Biochemist: Which surface of the target does the binder cover? Here are the sequences.

PqqA binding protein 2 from Pseudomonas putida: MNLIDRQQALALGRGLRLDWEPRKACHVLLYAGGIIELNASAGWVLELLDGHSTVATVIDRLAQRFPNVPGLEEDVLAFLEVARAKSWIE

Starting antibody Fv: VH: EVQLVESGGGLVQPGGSLRLSCAASGFYIIYYGMNWVRQAPGKGLEWVGQIKRKSDNYTTHYAESVKGRFTISRDDSKNSLYLQMNSLKTEDTAVYYCARAEQDFVPIESYWGQGTTVTVSS VL: DIVMTQTPLSLSVTPGQPASISCKSSQSLLNSNGKNLLNWVLQKPGQSPQRLIYEASNRDSGVPDRFSGSGSGTDFTLKISRVEAEDVGVYYCMQYYSNPTFGQGTKLEIK

Predicted complex (target, then binder):
Amino acid sequence: MNLIDRQQALALGRGLRLDWEPRKACHVLLYAGGIIELNASAGWVLELLDGHSTVATVIDRLAQRFPNVPGLEEDVLAFLEVARAKSWIE
Amino acid sequence: EVQLVESGGGLVQPGGSLRLSCAASGFYIIYYGMNWVRQAPGKGLEWVGQIKRKSDNYTTHYAESVKGRFTISRDDSKNSLYLQMNSLKTEDTAVYYCARAEQDFVPIESYWGQGTTVTVSS
Amino acid sequence: DIVMTQTPLSLSVTPGQPASISCKSSQSLLNSNGKNLLNWVLQKPGQSPQRLIYEASNRDSGVPDRFSGSGSGTDFTLKISRVEAEDVGVYYCMQYYSNPTFGQGTKLEIK
Repeated sequence: MNLIDRQQALALGRGLRLDWEPRKACHVLLYAGGIIELNASAGWVLELLDGHSTVATVIDRLAQRFPNVPGLEEDVLAFLEVARAKSWIE
Repeated sequence: EVQLVESGGGLVQPGGSLRLSCAASGFYIIYYGMNWVRQAPGKGLEWVGQIKRKSDNYTTHYAESVKGRFTISRDDSKNSLYLQMNSLKTEDTAVYYCARAEQDFVPIESYWGQGTTVTVSS
Repeated sequence: DIVMTQTPLSLSVTPGQPASISCKSSQSLLNSNGKNLLNWVLQKPGQSPQRLIYEASNRDSGVPDRFSGSGSGTDFTLKISRVEAEDVGVYYCMQYYSNPTFGQGTKLEIK
């Protein structure tokens, strides 16, 4: 089992860009073959991935912004696992 | 590829017991709560119960119709979910599905298994 | 338990025409973060259920834009702007504000 390490720093995968699409009011993930529309929370998580901040730091920032969300940490970890499996992050 | 595969269904007499399994592949269930949902022949979907993930202390919740008779368990190291059904009644006859539970903060992709059939009959 | 009431329970629709399904909950599904914890689920003939809409109004990946969800609190609607043959099946609303519960289902058929 290769779980996400809370002490690692993550960034968007090579060749990917996170952008805001005003017409749909959502973040999008741009890649050479197209565009992926993101739900709001996925966008908020990916925005914080700068290659320097640890996963723990990203979770702390989200918890400060959303203080009354039980299970926020595990939701973020579950999403990061999905994003890694999709090569959206590295 | 993400898959959920239920197994263990079959024919059982009223008052009997049966144990269902749900094997996950393509993702780690340790991050998710897991549901059992059933569908009696020709009827709608009925939630059976849920087991929370590790961070929520693996707590379990059940529909009133099965409380005290059904027990949900999981083995995260085997990536598997289980449903122990005791004191079975004819109204428990259904296709049983496992599914990932919803998450509040980050919505996740929805996955359902193919279902396994339980028939409770004399 | 939160009771989910769907109307109608059956629809027969000419291809290309719109369809609308109502779902009402016995209590508000709006959480403290402004999210409505309501999904729409489709079960096509002979298939497992699949989610179409989450959080009342967000389409899942691969769901055509002719499907739209709306509503908040206790009143929710699924609309199909132009029904196609592949849309046949039973549509359920489902809440996950508490222990999940489903509506009775709405069977959509092609006339």

Structural biologist: Mainly the helix from Glu74 to Lys86, plus the N-terminus and the region around Ser41. Target residues have no prefix, while H: and L: mark the antibody's heavy and light chains, each numbered sequentially. None of these binders has been made or tested; structures and outcomes alike are predictions.

Biochemist: So if I introduce H:p.Ile30Trp/H:p.Glu109Tyr, does binding go down?

Structural biologist: Yes, predicted binding drops. H:Ile30 only grazes Leu3, but H:Glu109 forms a salt bridge with Lys86. Neither replacement can be placed reliably. Losing the charge pair may hurt, though the mutations aren't separated.

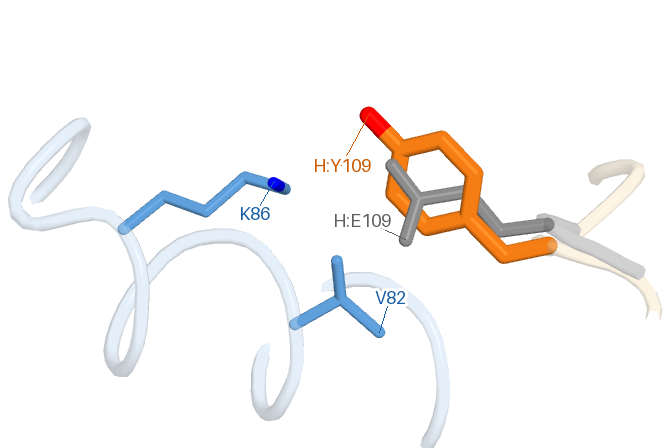
H:p.Glu109Tyr near Val82 and Lys86, with the old side chain gray, the new one orange and target residues blue. In every panel, a dashed line is a polar contact in that particular model; the text follows the consensus of the predictions, so the two can differ.

Biochemist: Estimate whether H:p.Tyr31Met/H:p.Glu109Trp improves, impairs, or maintains binding.

Structural biologist: It likely impairs it severely. The candidate gives up the same salt bridge and the H:Tyr31 ring lying against Leu3, Leu77, Ala78 and Glu81. Either loss could matter, and where the new side chains sit is uncertain.

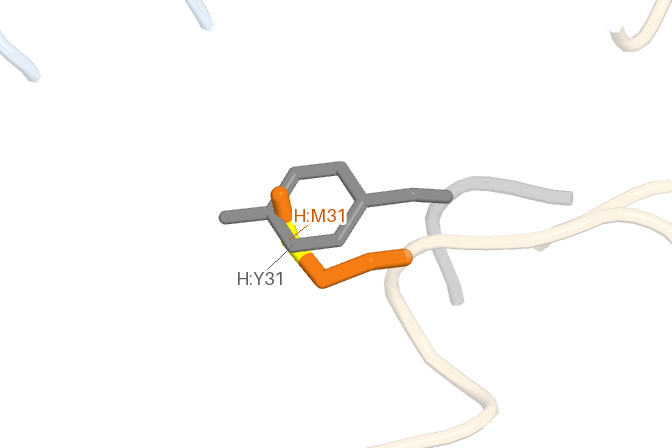
H:p.Tyr31Met, with the old binder laid onto the new pose and no target residue close enough to draw.

Biochemist: Would H:p.Phe105Leu strengthen the grip?

Structural biologist: No, it greatly weakens the predicted grip. In CDR-H3, H:Phe105 nestles against Trp44, Phe66, Val69, Leu72, Asp75 and Val76, while its backbone hydrogen-bonds to Ser41 and Asp75. Leucine has no dependable placement, so perhaps its shape suits this largely hydrophobic pocket poorly.

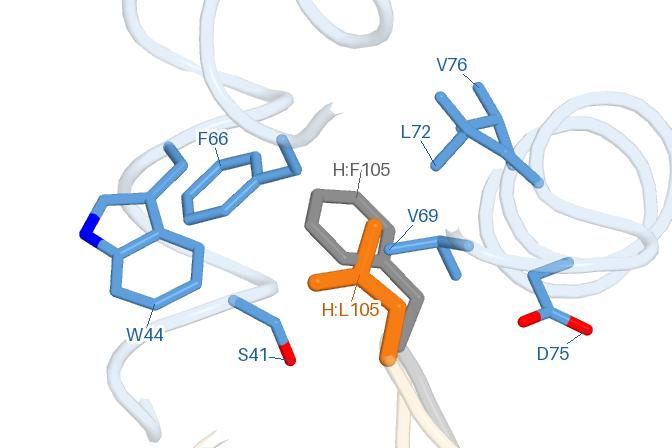
H:p.Phe105Leu among Ser41, Trp44, Phe66, Val69, Leu72, Asp75 and Val76.

Biochemist: Any binding penalty from H:p.Tyr31Phe/L:p.Tyr54Val?

Structural biologist: None predicted, and no bonus either, so neither is kept. Phenylalanine retains the packing partners of H:Tyr31, suggesting the hydroxyl is dispensable here. In the framework, L:Tyr54 brushes Asn39, whereas valine makes no lasting contact.

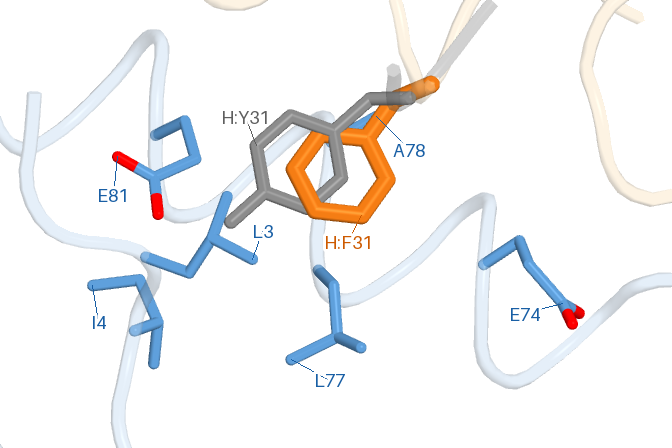
H:p.Tyr31Phe beside Leu3, Ile4, Glu74, Leu77, Ala78 and Glu81.

Biochemist: If I introduce L:p.Tyr54Gln, does binding go down?

Structural biologist: Yes, it drops in the model. The faint Asn39 contact disappears and H:Val106 leaves Asp75, although H:Tyr28 gains hydrogen bonds. Valine also loses Asn39 without a net penalty, so that contact alone doesn't explain this.

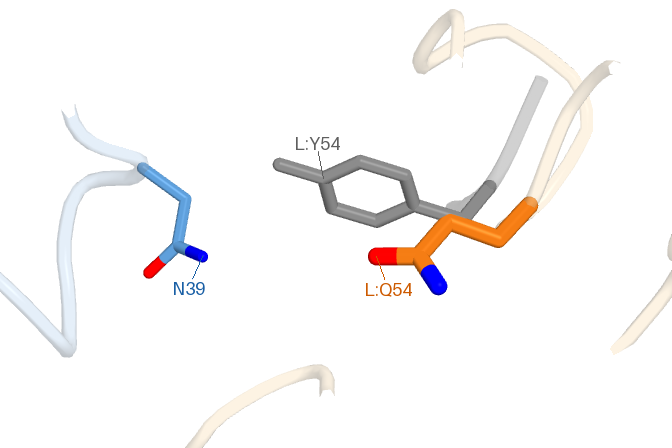
L:p.Tyr54Gln near Asn39.

Biochemist: What is your estimate for L:p.Ser61Tyr?

Structural biologist: It likely improves binding, and this candidate replaces the start as the best design so far. Neither residue at this CDR-L2 position touches the target steadily in this comparison, so the contacts leave the gain unexplained.

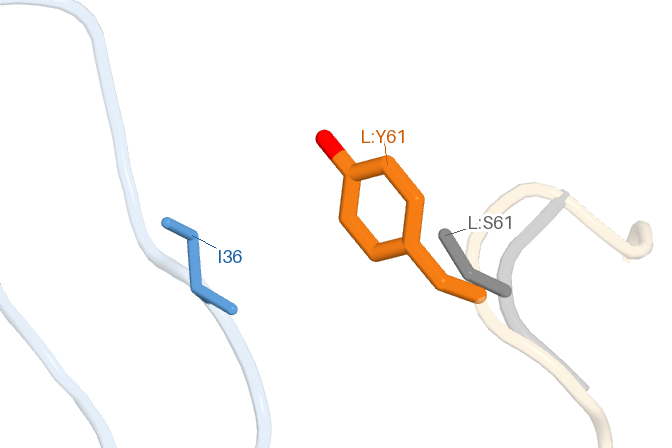
L:p.Ser61Tyr near Ile36.

Biochemist: Would adding H:p.Tyr32Leu/H:p.Phe105Ile strengthen the grip?

Structural biologist: Yes, predicted binding strengthens, and both are kept. H:Leu32 still rests on Ala78. H:Ile105 retains the backbone hydrogen bonds and packing with Val69, Leu72 and Asp75, but gives up Trp44, Leu62, Phe66 and Val76. Nearby, H:Gln103 gains a hydrogen bond to the Asp75 backbone. An aromatic ring thus seems unnecessary at H:105. Isoleucine's branching near the backbone may support the loop better than leucine's shape does, but neither mutation can take sole credit.

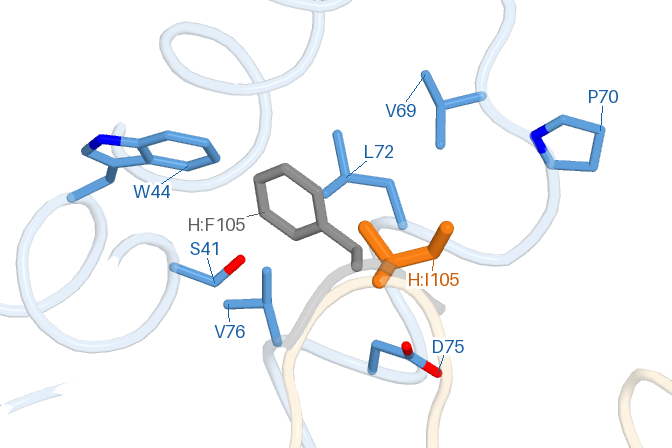
H:p.Phe105Ile among Ser41, Trp44, Val69, Pro70, Leu72, Asp75 and Val76.

Biochemist: Any penalty from H:p.Ser55Arg?

Structural biologist: None computed, but no bonus, so serine stays. In CDR-H2 it already touches Glu74. Arginine adds a salt bridge there and reaches Gly71, but the cost of desolvating and ordering a long side chain may cancel the benefit.

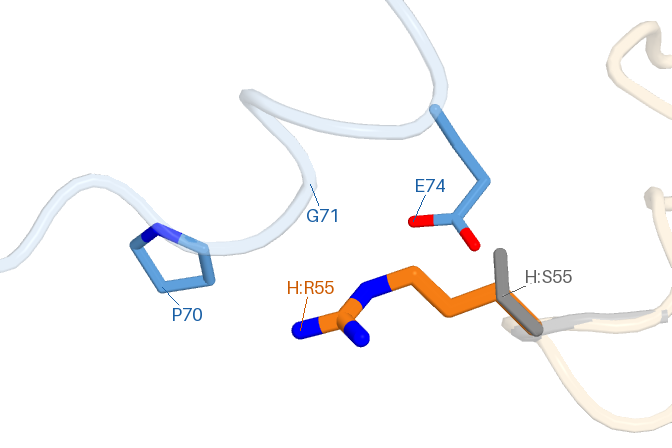
H:p.Ser55Arg beside Pro70, Gly71 and Glu74.

Biochemist: If I introduce H:p.Gln103Tyr/L:p.Tyr61Ser, does binding go down?

Structural biologist: Yes, it is predicted to fall sharply. H:Tyr103 loses glutamine's hydrogen bond to the Asp75 backbone and hardly meets that residue. L:Tyr61, which lies against Ile36 and Trp88 in the best design so far, becomes a serine that touches Leu38 and bonds to the Asn39 backbone. Both changes could contribute.

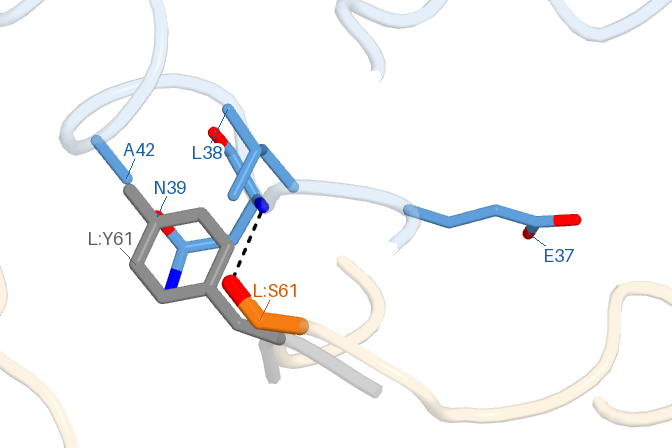
L:p.Tyr61Ser near Glu37, Leu38, Asn39 and Ala42, with the old binder laid onto the new pose.

Biochemist: Does H:p.Ala101Lys/H:p.Asp104Glu improve, impair, or maintain binding?

Structural biologist: It likely improves it, and both carry forward. H:101 has no stable target contact before or after, and either acid at H:104 only skims Asp75. Elsewhere, H:Tyr28 gains packing with Glu81, and H:Tyr31 with Leu3. The effect may be indirect, since the mutated residues' own contacts don't explain it.

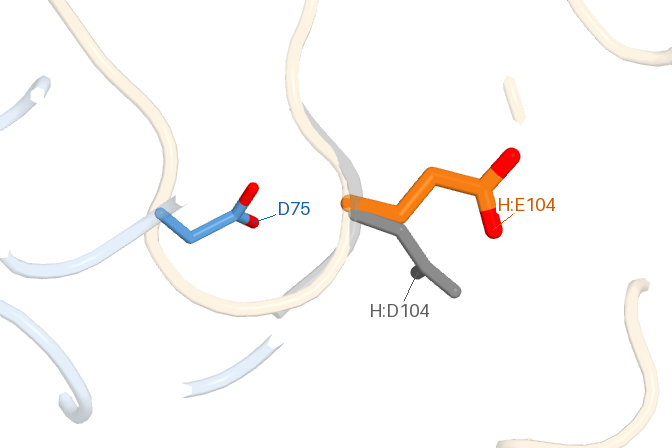
H:p.Asp104Glu near Asp75.

Biochemist: Would H:p.Tyr28His/H:p.Leu32Phe tighten the grip?

Structural biologist: Yes, slightly in the prediction, making this the best design so far. In CDR-H1, histidine keeps tyrosine's contacts with Met1, Asn2, Leu3 and Glu81, and adds side-chain and backbone hydrogen bonds to Glu81. H:Phe32 extends beyond Ala78 to Glu81 and Val82. Polar pairing and broader packing could each help.

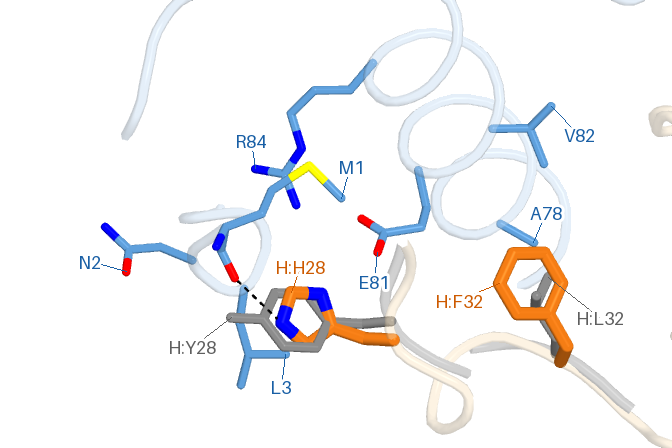
H:p.Tyr28His/H:p.Leu32Phe with Met1, Asn2, Leu3, Ala78, Glu81, Val82 and Arg84.

Biochemist: Any penalty from H:p.Gln103Tyr alone?

Structural biologist: Yes, a predicted penalty, so glutamine stays. Tyrosine still leans on Asp75 but loses the hydrogen bond to its backbone. H:Val106 also loses its backbone bond to Asp75, and H:Pro107 leaves Asn39, suggesting the ring unsettles the loop.

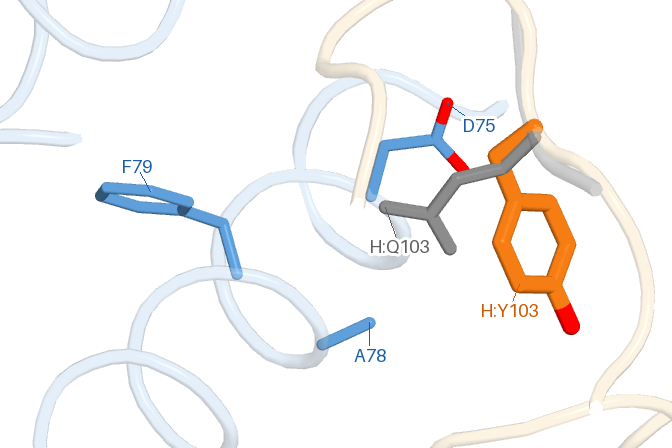
H:p.Gln103Tyr beside Asp75, Ala78 and Phe79.

Biochemist: If I introduce H:p.Gly26Leu/H:p.Gln103Thr, does binding go down?

Structural biologist: Yes, modelled binding drops steeply. H:Gly26 skirts Met1 and Ala85, while leucine settles against Met1. Threonine touches Asp75 but lacks glutamine's hydrogen bond, perhaps for want of reach. H:Phe27 loses Glu81 and H:Tyr31 loses Ile4, so replacing the flexible glycine may also distort CDR-H1.

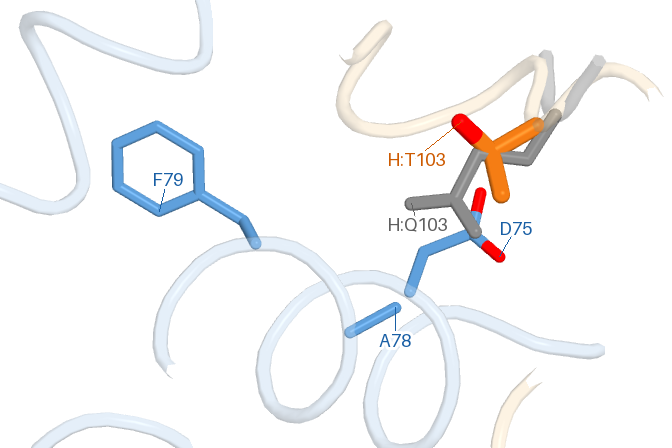
H:p.Gln103Thr beside Asp75, Ala78 and Phe79.

Biochemist: How do you estimate H:p.His28Tyr affects binding?

Structural biologist: It likely impairs it. Tyrosine still covers the N-terminus, bonding to the backbone of Asn2 instead of Met1. It keeps the backbone bond to Glu81 but loses the side-chain bond and packing there. This isolates a benefit of histidine, plausibly its pairing with Glu81.

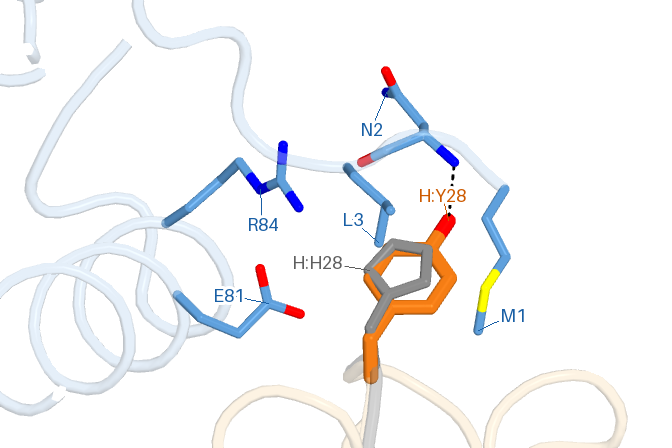
H:p.His28Tyr with Met1, Asn2, Leu3, Glu81 and Arg84.

Biochemist: Which design is best overall?

Structural biologist: The one carrying H:p.Tyr28His/H:p.Tyr32Phe/H:p.Ala101Lys/H:p.Asp104Glu/H:p.Phe105Ile/L:p.Ser61Tyr. It is predicted to bind far better than the start, with a confidently modelled interface.

Its sequence is: VH: EVQLVESGGGLVQPGGSLRLSCAASGFHIIYFGMNWVRQAPGKGLEWVGQIKRKSDNYTTHYAESVKGRFTISRDDSKNSLYLQMNSLKTEDTAVYYCARKEQEIVPIESYWGQGTTVTVSS VL: DIVMTQTPLSLSVTPGQPASISCKSSQSLLNSNGKNLLNWVLQKPGQSPQRLIYEASNRDYGVPDRFSGSGSGTDFTLKISRVEAEDVGVYYCMQYYSNPTFGQGTKLEIK

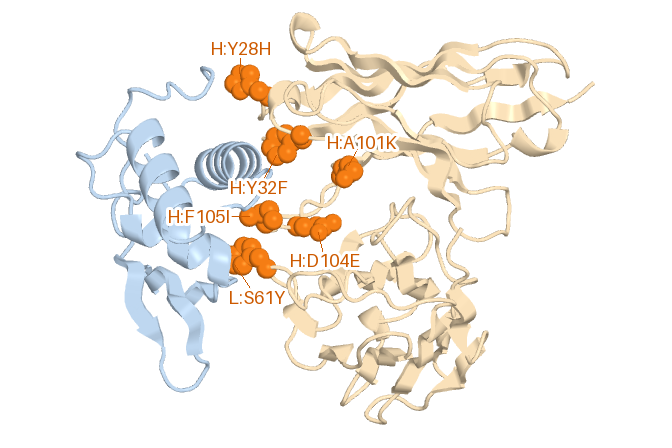
The final complex, with the target pale blue, the binder pale orange and side chains that differ from the start as orange spheres.

Biochemist: So what does this target want from a binder?

Structural biologist: The predictions favor hydrophobic packing combined with hydrogen bonds to the helix's acidic residues. Around Asp75, that means glutamine's amide at H:103, isoleucine at H:105, backbone bonds from H:Ile105 and H:Val106, and a salt bridge from H:Arg53. Around Glu81 and the N-terminus, it means histidine at H:28 and aromatic rings at H:31 and possibly H:32. They also favor L:Tyr61, near Ile36, and the H:Lys101 and H:Glu104 pair, for less clear reasons.

They disfavor leucine at H:105, tyrosine at H:103 and glutamine at L:54, while arginine at H:55 buys nothing. On evidence from paired mutations only, they also discourage methionine at H:31, leucine at H:26, threonine at H:103, and trading the H:Glu109 salt bridge with Lys86 for an aromatic ring.